# A nanobody interface with a putative URI-domain endonuclease

A tryptophan in a loop near the C terminus was the most distinctive residue of the site, which also took in stretches of strand and helix. The target was a putative endonuclease containing a URI domain, from the Bacteroidota/Chlorobiota group. All structures were generated by a model, and all effects on binding were predicted from those structures rather than measured.

Target sequence: MKVPHTYITTNTYNKVIYTGVTSDIVKRVKQHKEKYYKGFSSRYNCDKLVFYREFPTMLEAIAFEKKLKAGNRKNKEKLINEMNPEWKDLSEGWYE

Starting nanobody (VHH): EVQLVESGGGLVQAGGSLRLSCVASGITSRYSYLAWYRQPPGNERDWVATIIRRNTKYADSVKGRFTVSRDNAKNTLYLQMNSLEPEDTATYYCWDATRGIWGQGTLVTVSS

Predicted complex (target, then binder):
Amino acid sequence: MKVPHTYITTNTYNKVIYTGVTSDIVKRVKQHKEKYYKGFSSRYNCDKLVFYREFPTMLEAIAFEKKLKAGNRKNKEKLINEMNPEWKDLSEGWYE
Amino acid sequence: EVQLVESGGGLVQAGGSLRLSCVASGITSRYSYLAWYRQPPGNERDWVATIIRRNTKYADSVKGRFTVSRDNAKNTLYLQMNSLEPEDTATYYCWDATRGIWGQGTLVTVSS
């Protein structure tokens, strides 16, 4: 899926939140999971996809990402809870 | 401009079946987060079912009776509703969560 997305990933305990933007969400989420799968210590221990939103242009996706990064955690939780109240990995089964 | 259009609603007797369709006007990826919600008369909108790729989930109240599926070639999301009960009476909405858009809804009335 090669369209712009703004997305949010988190760790297993839902404690650390990462916000990102990509032109290829399927490839980007795979990259997150590959970095963390071997138990290496890393600041990128966020491989659970809990939110993603498509935009018509990369410029719009970046603008949305900047808005999220400028806000607080509760702003991100509101978006996550609206789409994914159970905080499940929305990418489950993508790479099987 | 992407729009979602539901169809297949109507009047059905308890124990009957209906199949709802939701057609997207634009291309919908198999990785898109699609869902069905319903709004009973005078109540809030309730989650019914979700599909992302091949992974499906259902509300407890419909599990075993409703089946969500998709036809990516037709950009269509389906909801097969079996063993309908009067409590299933609602306006049913299709939701593309990845794009943040809702359909206009289709009314399902289940008579006793």

Residues were numbered sequentially along each chain, not by an antibody scheme. In the binder's CDR1, Tyr31 lay against target Val26 and Trp94 and made a backbone hydrogen bond to target Tyr52. Binder Tyr33 rested on target Tyr52, Met83 and Leu90 and hydrogen-bonded to the Met83 backbone. In CDR2, Ile52 met target Leu90 and Trp94, and binder Arg53 leaned on the same tryptophan. In CDR3, Ala97 touched target Met83, Thr98 met target Tyr52 and paired backbone to backbone with target Glu54, and Arg99 formed a salt bridge with that glutamate.

Each design was made from, and compared with, the best sequence so far, called the parent sequence. All changes were in the binder.

## Around target Trp94 and Tyr52

What was modeled first was p.Ile52Phe + p.Asn55Thr, and it appeared to impair binding severely. In CDR2, Ile52 had fitted against target Leu90 and Trp94, while Asn55 only grazed target Glu92. The variant could not be placed reliably on the target. A phenyl ring may have been too bulky for the isoleucine's place, although the two changes were not separated.

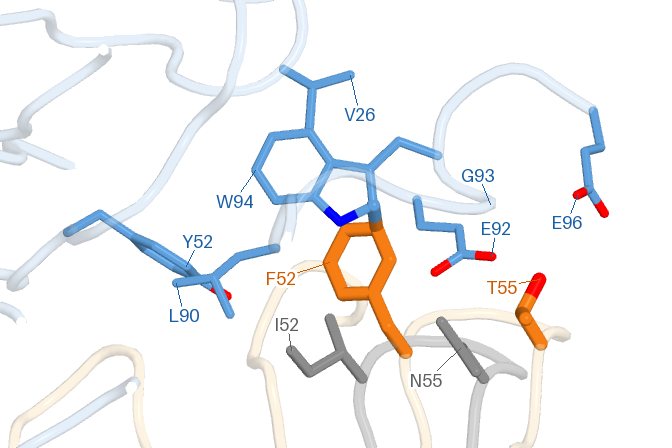
The p.Ile52Phe + p.Asn55Thr changes near target Leu90, Glu92 and Trp94, with old side chains gray, new ones orange and target residues blue. Each close-up shows one of several predicted models, with close polar atoms joined by dashes; the discussion ignores those that don't recur across predictions.

For the p.Ser32Asn + p.Ile52His variant, predicted affinity declined steeply. Ser32 of CDR1 had scarcely reached target Tyr52, so the more substantial contacts at stake were those of binder Ile52. A polar imidazole plausibly suited target Leu90 and Trp94 poorly, but with no dependable structure and two changes at once, this remained an inference.

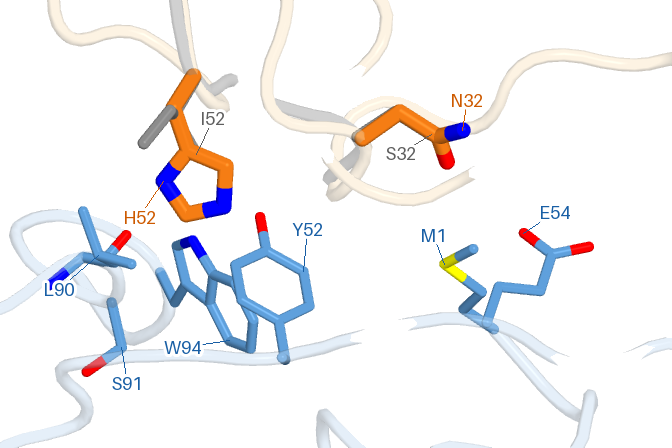
The p.Ser32Asn + p.Ile52His variant laid onto the parent's pose, near target Tyr52, Glu54, Leu90 and Trp94.

As a result of p.Tyr31His, computed affinity decreased greatly. The tyrosine had spanned target Val26 and Trp94, and no convincing complex emerged without it. Histidine, though aromatic, is smaller and more polar, and probably covered this hydrophobic surface less well.

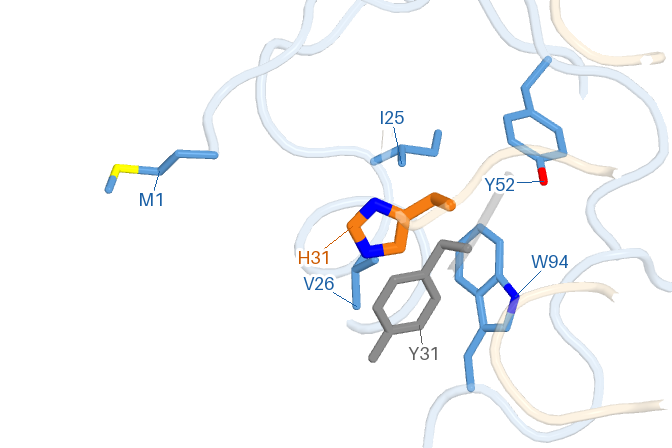
The p.Tyr31His change beside target Val26, Tyr52 and Trp94.

## The margins of the three binding loops

The next design modeled, p.Ser32Gly + p.Arg99Lys, appeared to weaken binding considerably. Binder Arg99 had paired with target Glu54, but the variant's position was too uncertain to assign contacts. Lysine kept the charge without arginine's broad hydrogen-bonding group, and glycine may have loosened CDR1; either could have contributed.

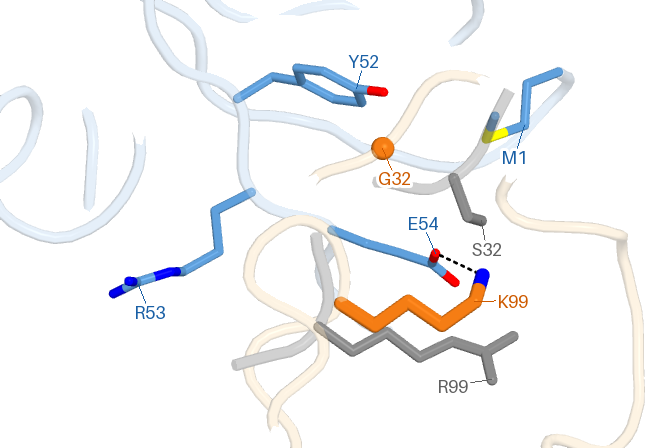
The p.Ser32Gly + p.Arg99Lys changes near target Tyr52, Arg53 and Glu54.

For p.Ser29Val + p.Gly100Val, expected affinity fell sharply. Ser29 of CDR1 had made no lasting contact, and Gly100 of CDR3 had only brushed target Arg53. These contacts did not explain why the variant lacked a reliable pose, though glycine can adopt backbone conformations that valine disfavors.

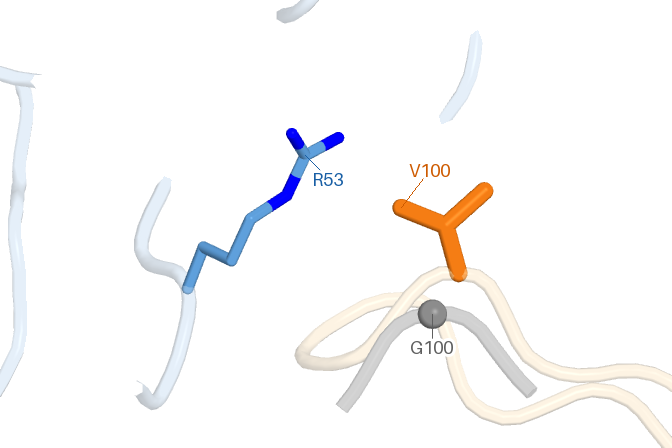
The p.Gly100Val change beside target Arg53.

With p.Ser32Arg + p.Arg53Ser, predicted affinity decreased markedly. The pair put a long, charged side chain near target Tyr52 and removed the one that had leaned on target Trp94. No trustworthy arrangement was found, leaving both crowding and lost coverage of the tryptophan as possible causes.

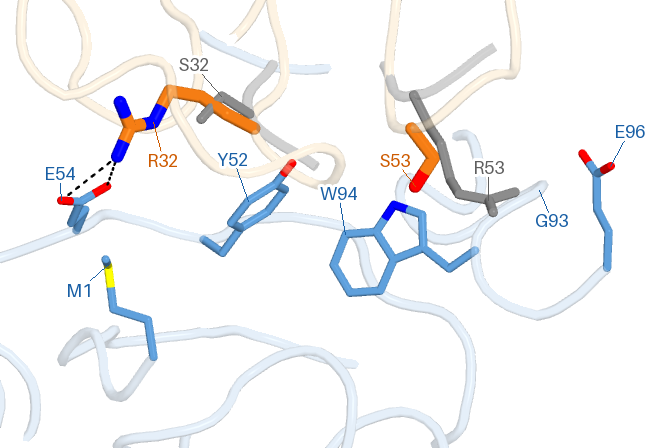
The p.Ser32Arg + p.Arg53Ser changes near target Tyr52, Glu54 and Trp94.

What was modeled in this case was p.Tyr31Arg + p.Gly100Phe, and it appeared to impair binding greatly. A charged group replaced the ring on target Val26 and Trp94, while a large ring replaced the glycine near target Arg53. Either might have disrupted the fit, but the complex was too poorly defined to tell. The starting nanobody remained the parent sequence.

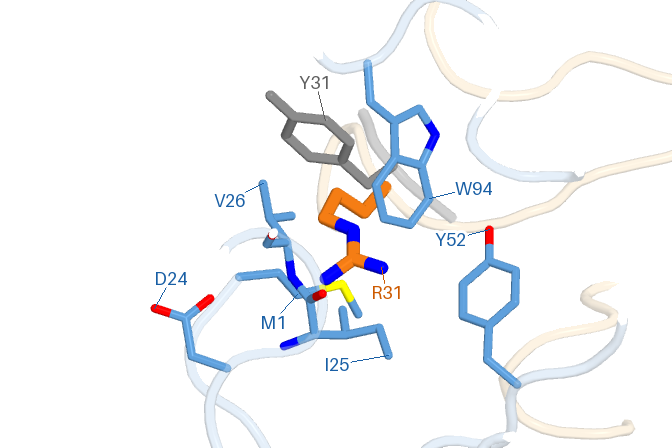
The p.Tyr31Arg change laid onto the parent's pose, near target Val26, Tyr52 and Trp94.

For the p.Ile27Leu + p.Arg53Phe variant, predicted affinity improved, and it became the parent sequence. Binder position 27 made no steady contact before or after, whereas Phe53 lay against target Gly93 as well as Trp94. Binder Asn55 gained a hydrogen bond to the target Glu92 backbone, and Ile52 lost its contact with target Trp94. Aromatic packing on the tryptophan was a likely explanation, although the contribution of Leu27 was not isolated.

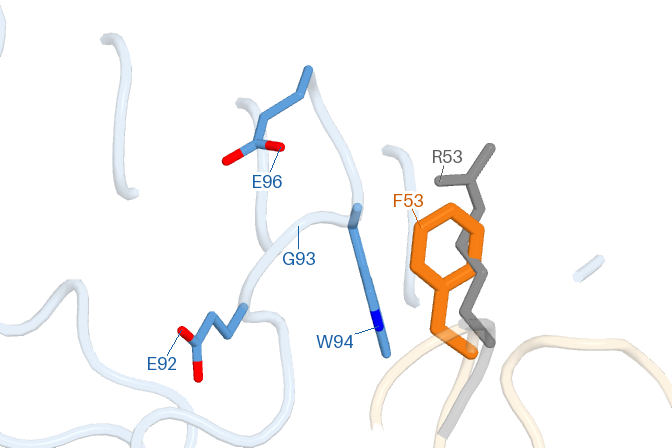
The p.Arg53Phe change beside target Gly93 and Trp94.

## Side chains facing the target's aromatic residues

As a result of p.Thr98Ala, computed affinity decreased. Alanine preserved both the contact with target Tyr52 and the backbone pairing with target Glu54, so no missing interaction accounted for the decline. In this pose, the smaller side chain may simply have filled the space less well.

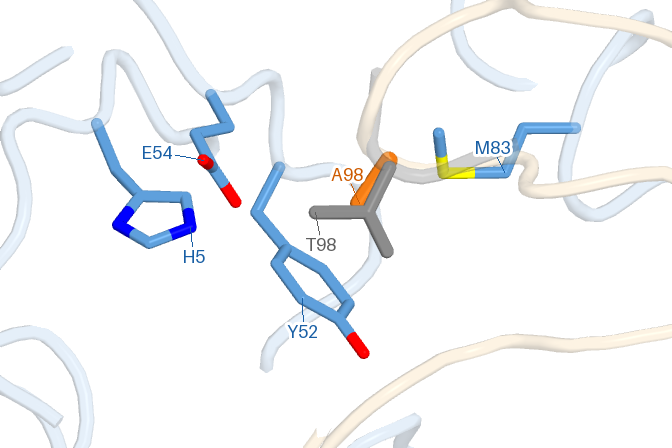
The p.Thr98Ala change near target Tyr52, Glu54 and Met83.

When p.Tyr31Leu was modeled, it appeared to weaken binding severely. Leucine still reached target Val26 and Trp94 and kept the backbone hydrogen bond to target Tyr52. Taken with the histidine variant, this suggested that neither hydrophobicity nor aromaticity alone was enough, and that tyrosine's large, flat side chain mattered.

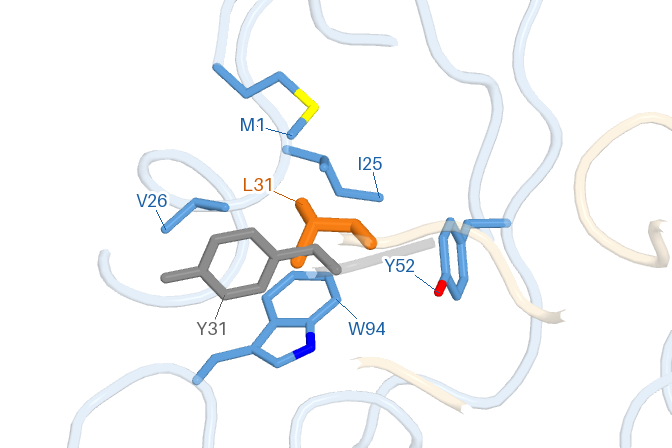
The p.Tyr31Leu change beside target Val26, Tyr52 and Trp94.

For the p.Phe53Ser variant, predicted affinity declined steeply. Serine lost target Gly93 and hardly reached Trp94, and a new contact between binder Thr98 and target Glu54 did not compensate. This single change supported the inference that position 53 needed a broad surface to lay on the tryptophan.

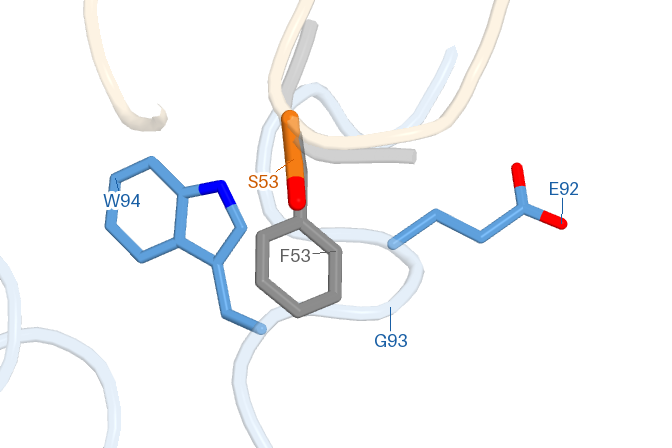
The p.Phe53Ser change beside target Glu92, Gly93 and Trp94.

Following p.Phe53Leu + p.Asn55Lys, expected affinity decreased. Leucine retained the contacts with target Gly93 and Trp94, while lysine rested against target Glu92 without forming a salt bridge or keeping the asparagine's hydrogen bond. The loss was milder than with serine at position 53, perhaps because some hydrophobic coverage survived, but it could not be assigned to either change.

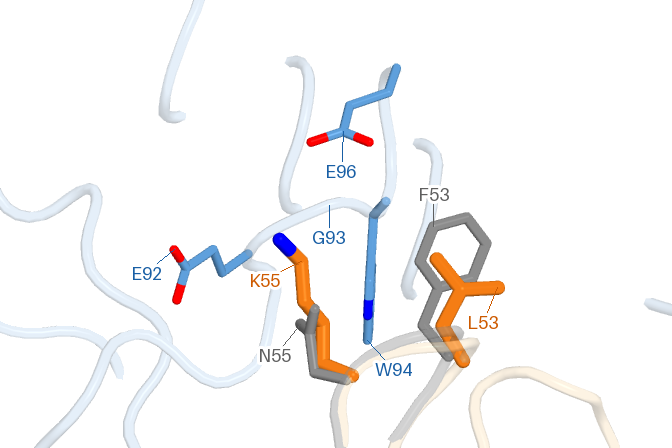
The p.Phe53Leu + p.Asn55Lys changes near target Glu92, Gly93 and Trp94.

## CDR3 along the target strand

What was modeled here was p.Thr98Arg, and it appeared to impair binding greatly. Threonine had sat against target Tyr52 with its backbone bonded to target Glu54, and the variant had no dependable pose. Arginine may have been too long for so close an approach, and it also brought positive charge near target Arg53.

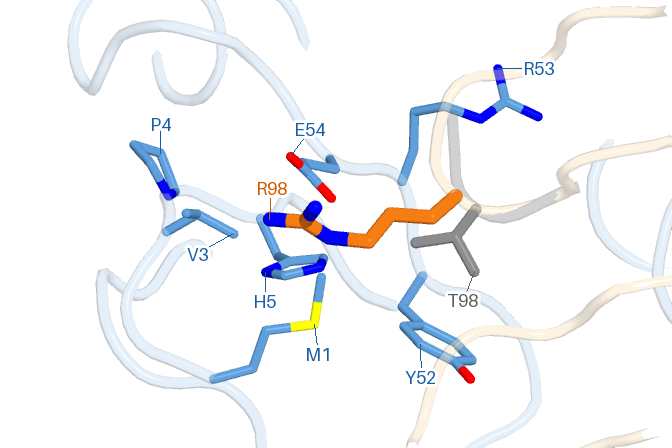
The p.Thr98Arg variant laid onto the parent's pose, near target His5, Tyr52, Arg53 and Glu54.

For p.Asn55His + p.Thr98Tyr, computed affinity fell sharply. The pair replaced the binder's hydrogen-bonding partner for the target Glu92 backbone and added a large ring beside the target strand. The complex was again ill defined, and either change could have been responsible.

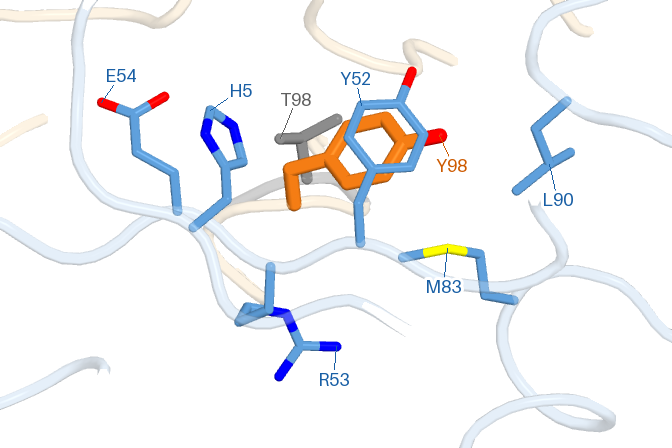
The p.Thr98Tyr change laid onto the parent's pose, near target Tyr52, Glu54 and Met83.

As a result of p.Thr98Phe alone, predicted affinity decreased greatly. This variant also could not be placed with confidence. Since charged, polar aromatic and nonpolar aromatic replacements had all accompanied large losses, bulk seemed the common problem, probably because it obstructed the backbone pairing with target Glu54.

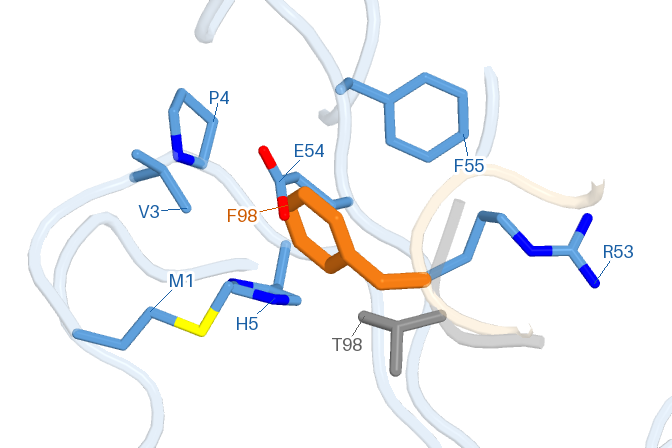
The p.Thr98Phe variant laid onto the parent's pose, near target His5, Arg53 and Glu54.

## Contacts with target Glu92 and Met83

Modeling p.Asn55Asp indicated a severe weakening of binding. Aspartate formed a salt bridge with target Lys88 but gave up the hydrogen bond to the target Glu92 backbone. Unlike an amide, a carboxylate cannot donate a hydrogen bond, and its charge may also have been unwelcome beside the glutamate.

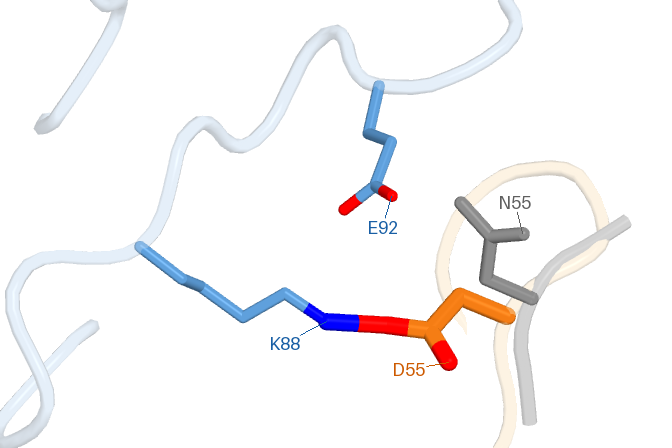
The p.Asn55Asp change near target Lys88 and Glu92.

For the p.Ala97Pro variant, expected affinity declined steeply. In the parent sequence, Ala97 touched target Met83 and made a backbone hydrogen bond to target Arg53. Proline kept only the methionine contact, plausibly because it lacks an amide hydrogen and constrains the backbone.

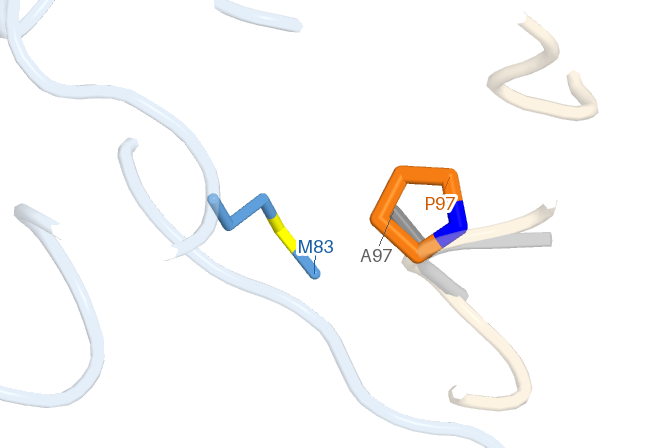
The p.Ala97Pro change beside target Met83.

## The target's N terminus and Glu54

As a result of p.Ser29Val, predicted affinity increased, and the change joined Leu27 and Phe53 in the parent sequence. Serine had grazed target Met1, and valine made no steady contact, but the pose shifted. Binder Thr28 now met target Val3 and hydrogen-bonded to target Glu54 through both backbone and side chain. In exchange, binder Tyr31 left target Trp94, Tyr33 lost its bond to the target Met83 backbone, and Phe53 left target Gly93.

The benefit therefore seemed indirect, perhaps through a reshaping of CDR1. It also cast suspicion on p.Gly100Val in the earlier pairing, although the parent sequence had differed.

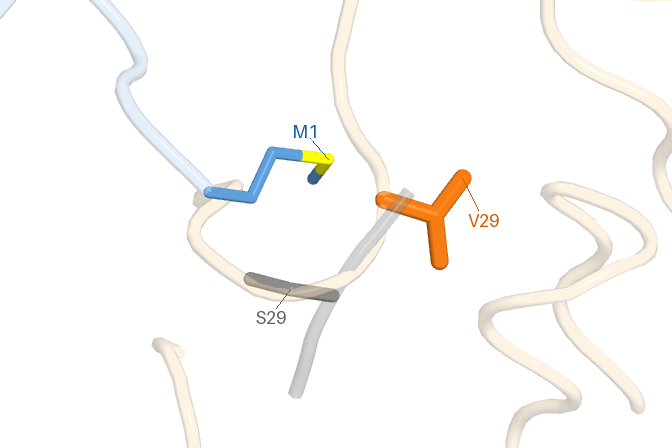
The p.Ser29Val change near target Met1.

What was modeled next was p.Ser32Asn + p.Thr98Ala, and it appeared to enhance binding, so both changes were kept. Where serine had scarcely reached target Tyr52, Asn32 hydrogen-bonded to target His5 and Glu54. Ala98 kept the backbone hydrogen bond to target Arg53 that threonine made in this parent sequence, and rested on that arginine instead of target Met83. Binder Tyr33 gained a backbone hydrogen bond to target Tyr52.

Both changes had earlier appeared in poorer designs, the asparagine alongside p.Ile52His and the alanine alone. The new hydrogen bonds may have outweighed a cost of alanine, or the shifted pose may have suited it better; the pair did not distinguish these explanations.

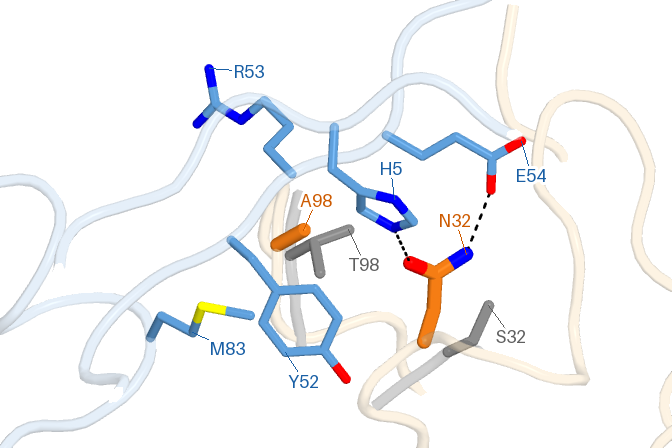
The p.Ser32Asn + p.Thr98Ala changes near target His5, Tyr52, Arg53, Glu54 and Met83.

## The interface as a whole

The best design carried p.Ile27Leu + p.Ser29Val + p.Ser32Asn + p.Arg53Phe + p.Thr98Ala. It was predicted to bind far better than the starting nanobody, and its interface was modeled with confidence.

Final sequence: EVQLVESGGGLVQAGGSLRLSCVASGLTVRYNYLAWYRQPPGNERDWVATIIFRNTKYADSVKGRFTVSRDNAKNTLYLQMNSLEPEDTATYYCWDAARGIWGQGTLVTVSS

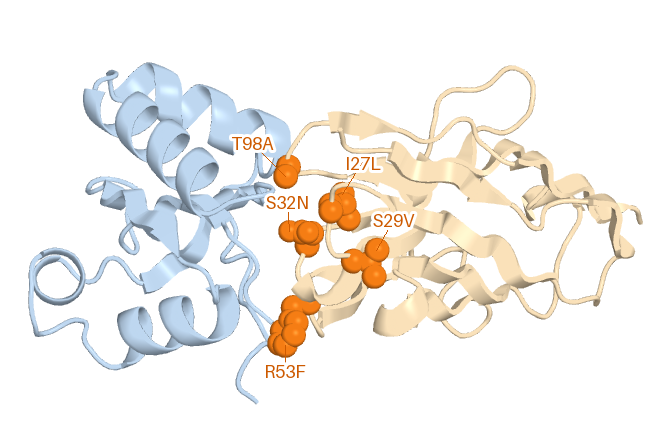
The whole final complex, with the target pale blue, the binder pale orange and side chains that differ from the start as orange spheres.

The predictions favored a binder that covered the target's hydrophobic residues with closely fitted side chains. Binder Tyr31 ended on target Val3, Ile25 and Val26, and Phe53 on target Val26 and Trp94; both positions did best with a large aromatic ring. Binder Ile52 supplied an aliphatic surface for target Tyr52, Leu90 and Trp94, while Tyr33, which was never varied, covered target Tyr52, Met83 and Leu90.

Around this core, the predictions favored neutral hydrogen-bonding groups: binder Thr28 and Asn32 toward target Glu54, with Asn32 also reaching target His5, and Asn55 toward the target Glu92 backbone. Binder Lys57 added a salt bridge with Glu92, and Val29 helped without steady contact. Along the target strand, small residues at binder positions 97 and 98 allowed backbone hydrogen bonds. Binder Arg99, which ended bonded to the target Glu54 backbone despite the like charge of target Arg53 nearby, and Gly100 were retained, though neither was changed alone.

The predictions argued against bulk at binder position 98, proline at 97, aspartate at 55, and smaller side chains at 31 or 53. Rings at position 52 also appeared unfavorable, on the weaker evidence of paired changes.